Designing a minibinder against the methyltransferase RsmD

The target was RsmD from Bacillota, the enzyme that methylates guanine 966 of 16S ribosomal RNA.

Target sequence: MRIITGIAKNKPLKSLEGESVRPTTSRVKEAIFSAIQFDILERRVLDLFAGTGQLGLEAMSRGAKSCVFVDESRMAAEVIRQNIRDTGLIDNTRVVNTSAQEYLKRCDNTYDLVFIDPPYNMNVINDILCLLKNVLSDDAIVVCEHSSEISLEESVSDLELYRVYRYGITSVSIYKKGDV

Starting binder, 67 residues: MSRRERIREYLRGELRRYRSGGMSREDEREFFFLIRRARRRGFDFDDYDDDFLRDLRDYFEDYFRNR

Computed backbone of the complex, before any changes:
């Protein structure tokens, strides 16, 4: 896995333990970043269920302002820290070893771009979308990677489903805040 | 080279790539909107030595004025 483009273009990323279990493929990652290419610059990023950090690091390489990586796995948190070092994307990055739910319940910061990519087809995405209510800016974008067999709600709190992209058994759903 | 300068160089490269590939009017509008949003968020494009970004901004201002 490598950074696709930006200031860390082609930097390799270390994998988690035999990542074949649930990796975001290079094709799906390319598709995500093609869909949001004009919505990355100067955004505050929150990478929930960050894994190797590949989504948040790609955003930072493309000019995101900051990124907080959240993962409950201590091993994942250490891999993310190593990938931050190896890519040189050190400034304005922070790794938090806790669950996404615990982070969001205590969070006082605001984010403009949120990735939700839970492992093992966990059906937690709707719960996370509800918890985002008080941590999103008015122009925030929320990107959810999930199984195509899972239906996400069209509206959750003040978020509305904006686009769904299907890539075989994997889908990417993008939520935006309603106007106001 | 600072992070800000590296991001600037990346954006210059993207602009050159778009223009050499015959950037559509929709892509030009989206890039202009990105620049305006970045300025509202504190990214200062006026310190760039690259006249290309300034010219692109001026082009879109003239474009909308002339319709």
């Amino acid at each position: 896995m490598r950074i696709i483009t930006g200031i860390a273009k082609n930097k390799p990323l270390k994998s988690l333990e035999g990542e074949s279990v649930r990796p975001t493929t290079s094709r799906v990652k390319e598709a995500i970043f093609s869909a949001i290419q004009f919505d990355i610059l100067e955004r505050r990023v929150l990478d929930l269920f960050a894994g190797t950090g590949q989504l948040g690091l790609e955003a930072m390489s493309r000019g995101a302002k900051s990124c907080v990586f959240v993962d409950e796995s201590r091993m994942a948190a250490e891999v993310i820290r190593q990938n931050i070092r190896d890519t040189g994307l050190i400034d304005n990055t922070r790794v938090v070893n806790t669950s996404a739910q615990e982070y969001l319940k205590r969070c006082d910061n605001t984010y403009d771009l949120v990735f939700i990519d839970p492992p093992y087809n966990m059906n937690v995405i709707n719960d996370i979308l509800c918890l985002l209510k008080n941590v999103l800016s008015d122009d925030a974008i929320v990107v959810c990677e999930h199984s195509s067999e899972i239906s996400l709600e069209e509206s959750v709190s003040d978020l509305e489903l904006y686009r769904v992209y299907r890539y075989g058994i994997t889908s990417v759903s993008i939520y935006k805040k309603g106007d106001v | 080279m600072s992070r800000r300068e590296r991001i600037r160089e990346y954006l210059r490269g993207e602009l050159r790539r778009y223009r050499s590939g015959g950037m559509s009017r929709e892509d030009e509008r989206e890039f202009f909107f990105l620049i305006r949003r970045a300025r509202r968020r504190g990214f200062d494009f006026d310190d760039y030595d690259d006249d290309f970004l300034r010219d692109l901004r001026d082009y879109f201002e003239d474009y909308f004025r002339n319709r």

The site spanned loops, helices and strands of the target, with hydrophobic residues such as Ile7, Phe38 and Leu41 among charged ones such as Asp39, Glu42, Arg43, Asp112 and Asp139. All structures and outcomes here were computed with a predictive model, and none was measured. Each variant was built on the running best and compared with it.

The first variant carried Tyr10Phe, in helix 1 of a starting binder that the model could not place reliably on the target. It ranked lower. Its placement was uncertain too, so no contacts explained the result.

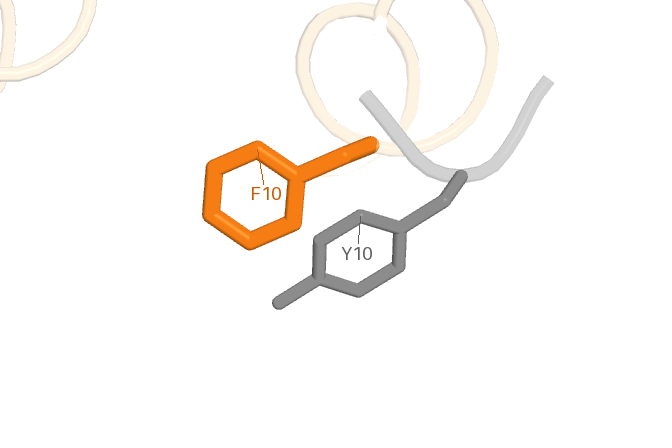
Tyr10Phe, with the old binder laid onto the new pose, the old side chain gray and the new one orange; target residues, blue in close-ups, are too distant to appear. Here and below, any dashes link polar atoms that lie close in one sampled model; a bond that most other predictions lack is treated as absent in the text.

Arg6Tyr replaced another helix 1 residue with no dependable contacts. This variant ranked higher and became the running best. The binder now had a defined pose, with its Tyr6 against target Gly6, Ile7 and Arg62. An aromatic ring probably suited this patch better than a flexible cation beside a target arginine.

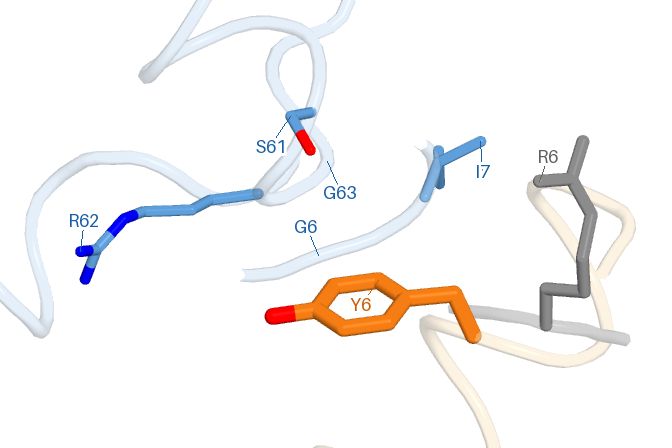
Arg6Tyr by target Gly6, Ile7 and Arg62, with the old binder laid onto the new pose.

Arg37Gln changed a helix 2 residue that formed a salt bridge with target Asp39, hydrogen-bonded to the Phe38 backbone and lay against Arg43 and Asp139. Predicted affinity fell. Glutamine hydrogen-bonded to target Asp139 but gave up the other contacts, suggesting that the salt bridge outweighed any repulsion from Arg43.

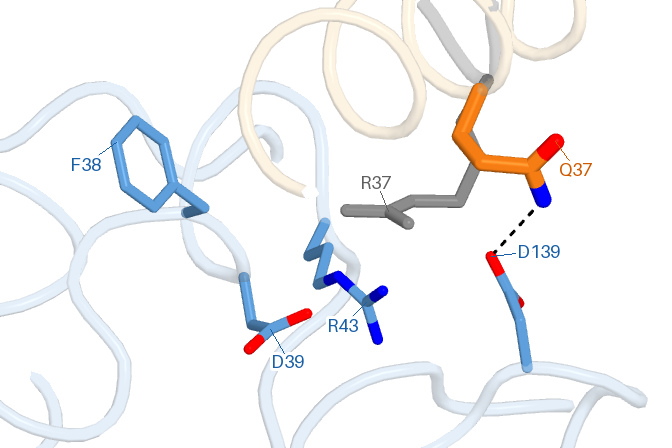
Arg37Gln with target Phe38, Asp39, Arg43 and Asp139.

Asp27Lys reversed the charge of a helix 2 residue resting on target Phe38. The variant ranked worse. Lysine still touched that ring, and although binder Phe43 lost contact with target Glu42, the cause was unclear.

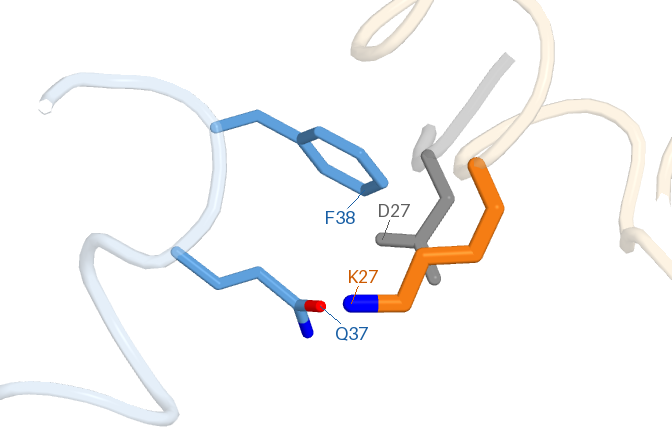
Asp27Lys beside target Gln37 and Phe38.

Tyr10Phe, Glu14Asn and Glu30Arg came together. Binder Tyr10 and Glu14 only grazed target Phe38, while Glu30 lay against it, near the like-charged Asp39. The combination was superior by the score and was carried forward. All three new residues met target Phe38, and Arg30 added a salt bridge to Asp39 and a hydrogen bond to the Ala35 backbone. Turning repulsion into attraction plausibly helped, though no edit could be credited alone.

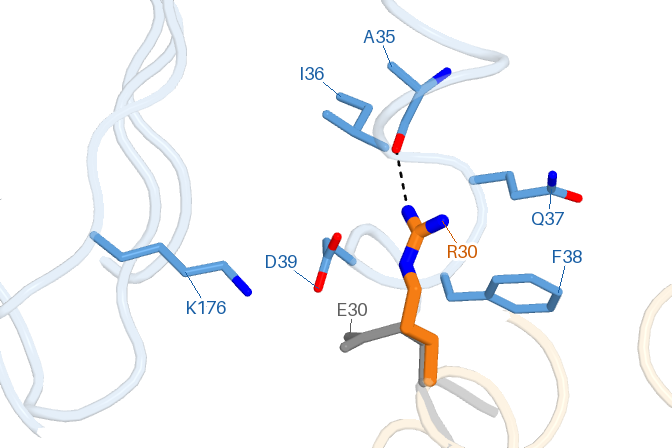
Glu30Arg with target Ala35, Phe38 and Asp39.

The next variant combined Phe31Thr, Arg41Lys and Phe60Leu. Binder Phe31 leaned on target Phe38, Arg41 formed salt bridges with target Asp112 and Asp139, and Phe60 in helix 3 had no consistent target contact. It ranked far lower, and the model could no longer settle on a pose. Lost packing, weaker charge pairing or a disturbed binder fold could each have contributed.

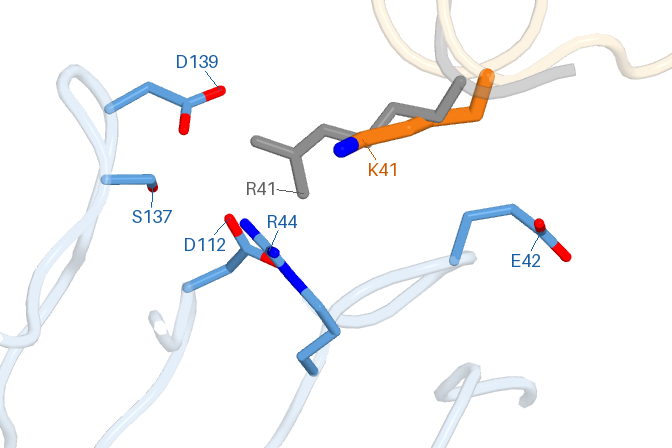
Arg41Lys near target Arg44, Asp112 and Asp139.

Leu11Ile and Phe43Arg altered a helix 1 residue that brushed target Leu41 and a loop residue lying against target Glu42. The ranking was essentially unchanged, and the running best stayed. Isoleucine sat closer to Leu41, while arginine touched Glu42 without forming the salt bridge its charge might suggest.

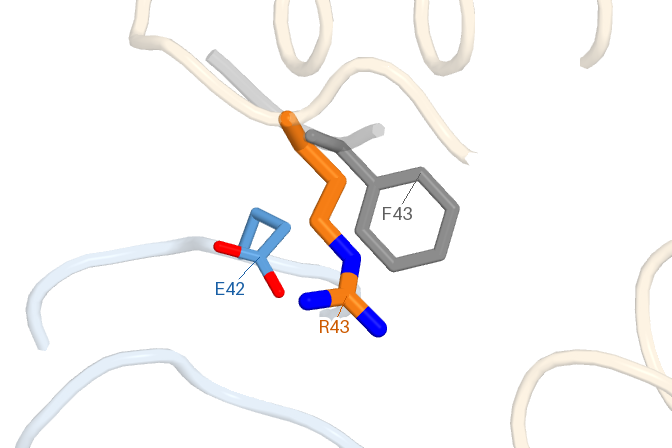
Phe43Arg beside target Glu42.

Tyr6Glu, Phe10Tyr and Leu34Phe were tried together. Binder Tyr6 covered target Gly6, Ile7 and Arg62, Phe10 met Phe38, and Leu34 touched both Phe38 and Leu41. The variant was far inferior by the score and had no reliable placement. Losing the tyrosine that first gave a defined pose was a likely cause, though the other edits may have shared the blame.

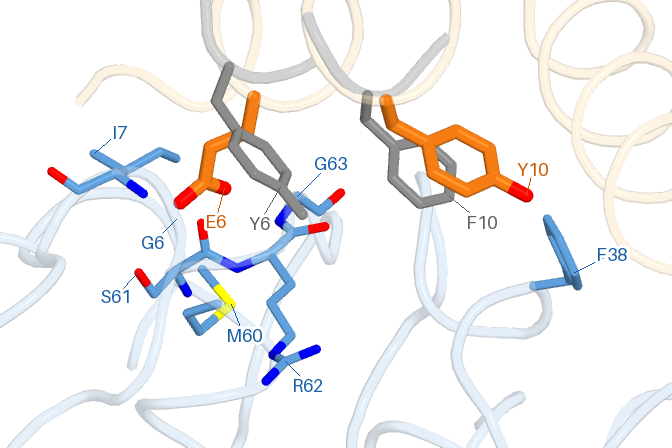
Tyr6Glu and Phe10Tyr near target Gly6, Ile7, Phe38 and Arg62, with the variant laid onto the earlier pose.

Another variant joined Asn14Tyr, Arg30Lys and Arg37Lys. Binder Asn14 touched target Phe38, and each arginine paired with target Asp39 and hydrogen-bonded to the target backbone. Predicted affinity fell sharply. Tyr14 gained a hydrogen bond to target Gln37, but neither lysine kept the salt bridge or the backbone bond. Positive charge alone apparently could not replace arginine's longer reach and multiple hydrogen-bond donors.

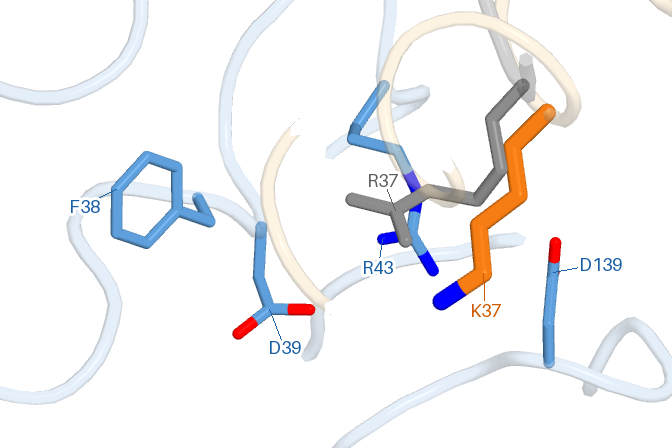
Arg37Lys with target Phe38, Asp39, Arg43 and Asp139.

Arg3His was paired with Leu34Val. Binder Arg3, in helix 1, touched target Ile7, formed a salt bridge with Glu42 and hydrogen-bonded to the backbone of Gly63 and Ala64; binder Leu34 sat against target Phe38 and Leu41. The pair ranked much worse. Valine kept both neighbors, whereas histidine lost the backbone bonds and made only a hydrogen bond to Glu42. That pointed to position 3, without isolating it.

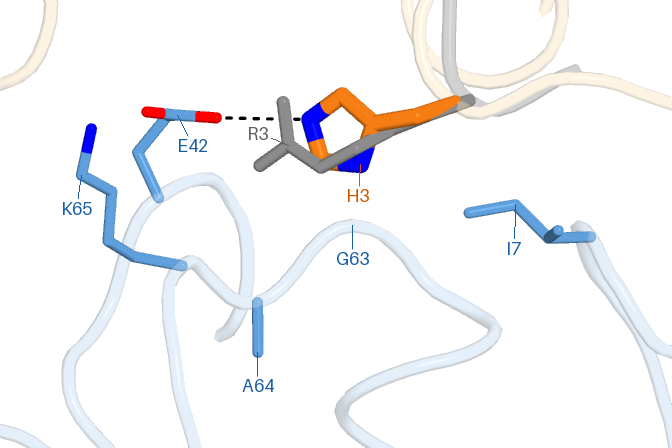
Arg3His with target Ile7, Glu42, Gly63 and Ala64.

Phe31Leu removed a binder ring that lay against target Phe38. The variant ranked about level and was not kept. Leucine held the same contact, so an aromatic side chain seemed unnecessary here.

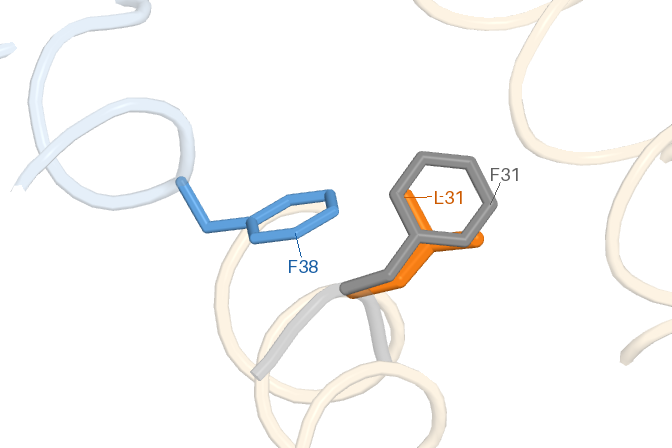
Phe31Leu beside target Phe38.

Leu34Ile and Arg41Tyr changed the binder leucine next to target Phe38 and Leu41 and the arginine paired with target Asp112 and Asp139. The edits were predicted to weaken binding. Isoleucine kept its neighbors and added target Asp39, but tyrosine only skimmed the surface. The missing salt bridges were the likelier cause.

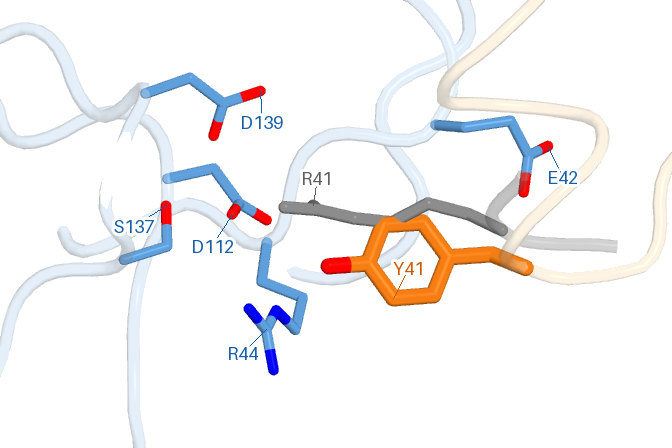
Arg41Tyr near target Glu42, Arg44, Asp112 and Asp139.

Phe31Gln put a polar residue in place of the binder ring beside target Phe38. It ranked lower. Glutamine still reached Phe38, but binder Phe10 no longer did, and binder Arg41 lost its salt bridge to target Asp139. Set against the leucine result, this suggested a preference for a hydrophobic side chain.

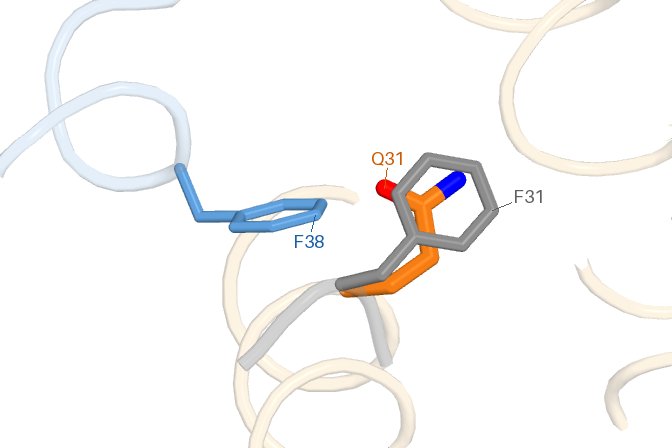
Phe31Gln beside target Phe38.

Glu26Lys reversed a helix 2 charge that formed a salt bridge with target Arg163. Predicted affinity held roughly steady, and the edit was dropped. Lysine now faced a like charge, so this pairing apparently mattered little, or a new contact between binder Met23 and target Phe38 offset its loss.

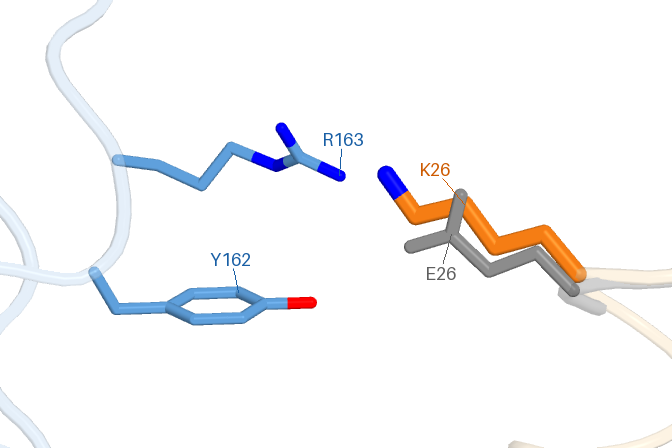
Glu26Lys near target Tyr162 and Arg163.

Asn14Gln, Asp27Asn and Arg41Lys altered two binder residues touching target Phe38 and the arginine bridging target Asp112 and Asp139. The variant ranked about the same and was not adopted. Both amides stayed on Phe38. Lysine lost both salt bridges, but binder Arg37 picked up Asp112, perhaps compensating. Arg41Lys alone was therefore unlikely to explain the earlier loss of the pose.

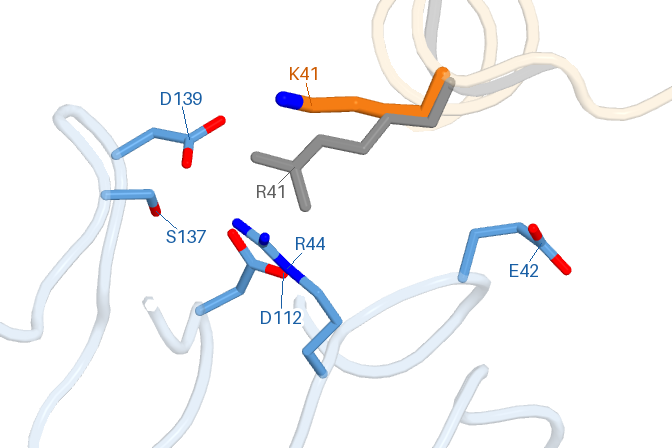
Arg41Lys with target Arg44, Asp112 and Asp139.

Leu34Ala and Phe43Tyr replaced the binder leucine against target Phe38 and Leu41 and the loop ring against target Glu42. This variant ranked better and became the running best. Tyrosine kept the Glu42 contact, and alanine hardly reached its neighbors. Binder Met23 now met target Phe38, and binder Ala38 met target Leu41 and Glu42. A smaller residue at 34 may have let helix 2 settle closer, but the two edits were never separated.

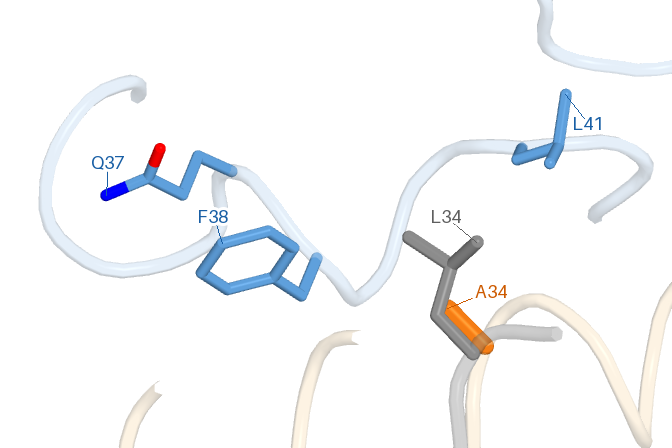
Leu34Ala with target Gln37, Phe38 and Leu41.

Ala38Leu enlarged the helix 2 residue facing target Leu41 and Glu42. It was predicted to strengthen binding and was carried forward. Leucine kept both contacts, while binder Ile7 reached target Glu42 and binder Phe10 reached target Leu41. Fuller hydrophobic packing probably outweighed the loss of binder Arg30's salt bridge to Asp39 and Arg3's hydrogen bond to the Gly63 backbone.

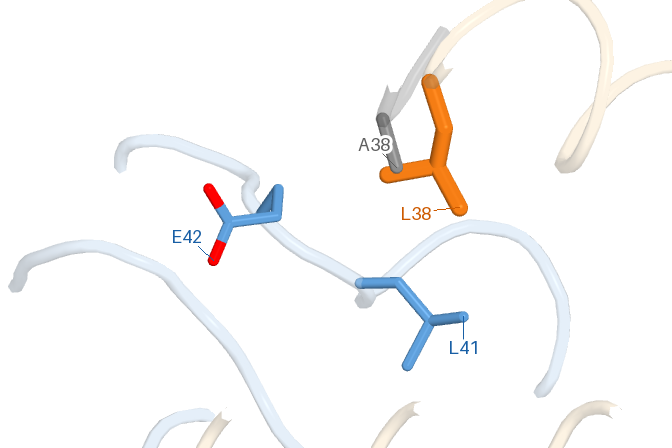
Ala38Leu beside target Leu41 and Glu42.

Phe31Leu was tried on this newer background, where the binder ring still rested on target Phe38. The ranking barely moved, and phenylalanine stayed. Leucine again kept the contact, consistent with either hydrophobic residue serving.

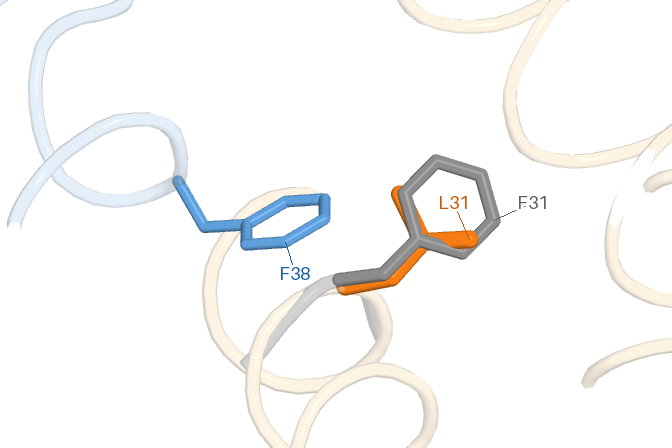
Phe31Leu next to target Phe38.

The overall best design carried Arg6Tyr, Tyr10Phe, Glu14Asn, Glu30Arg, Leu34Ala, Ala38Leu and Phe43Tyr. It ranked far higher than the start, and its interface was predicted with confidence.

Final sequence: MSRREYIREFLRGNLRRYRSGGMSREDERRFFFAIRRLRRRGYDFDDYDDDFLRDLRDYFEDYFRNR

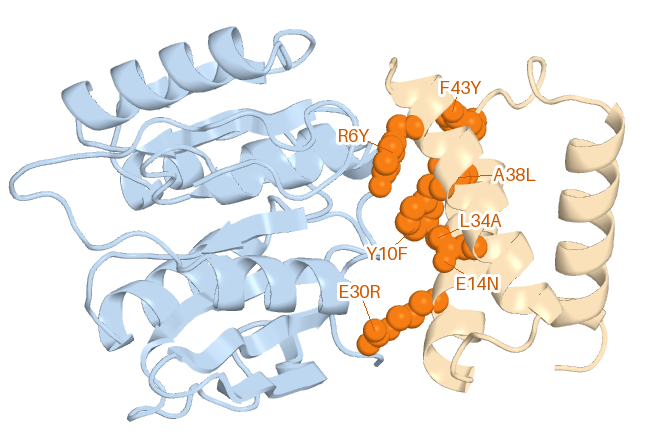
The final complex, with the target pale blue, the binder pale orange and side chains that differ from the start as orange spheres.

The predictions favored a binder that surrounded target Phe38 and Leu41 with hydrophobic side chains: phenylalanine at binder position 10, phenylalanine or leucine at 31, and leucine at 38. Tyrosine at binder position 6, against target Gly6, Ile7 and Arg62, appeared to anchor the pose. Alanine at 34 and tyrosine at 43 were favored as a pair.

Around that core, the predictions favored binder arginines: at 3 for target Glu42, at 30 for the Ala35 backbone and Phe38, at 37 for Asp39, and at 41 for Asp112 and Asp139, though lysine at 41 was tolerated in one combination. The charge at binder position 26 mattered little. The edits to avoid on single-edit evidence were glutamine at 31 or 37 and lysine at 27. With less certainty, because they came in groups, the predictions also argued against removing Tyr6, shortening Arg3, placing tyrosine at 41, or exchanging both Arg30 and Arg37 for lysine.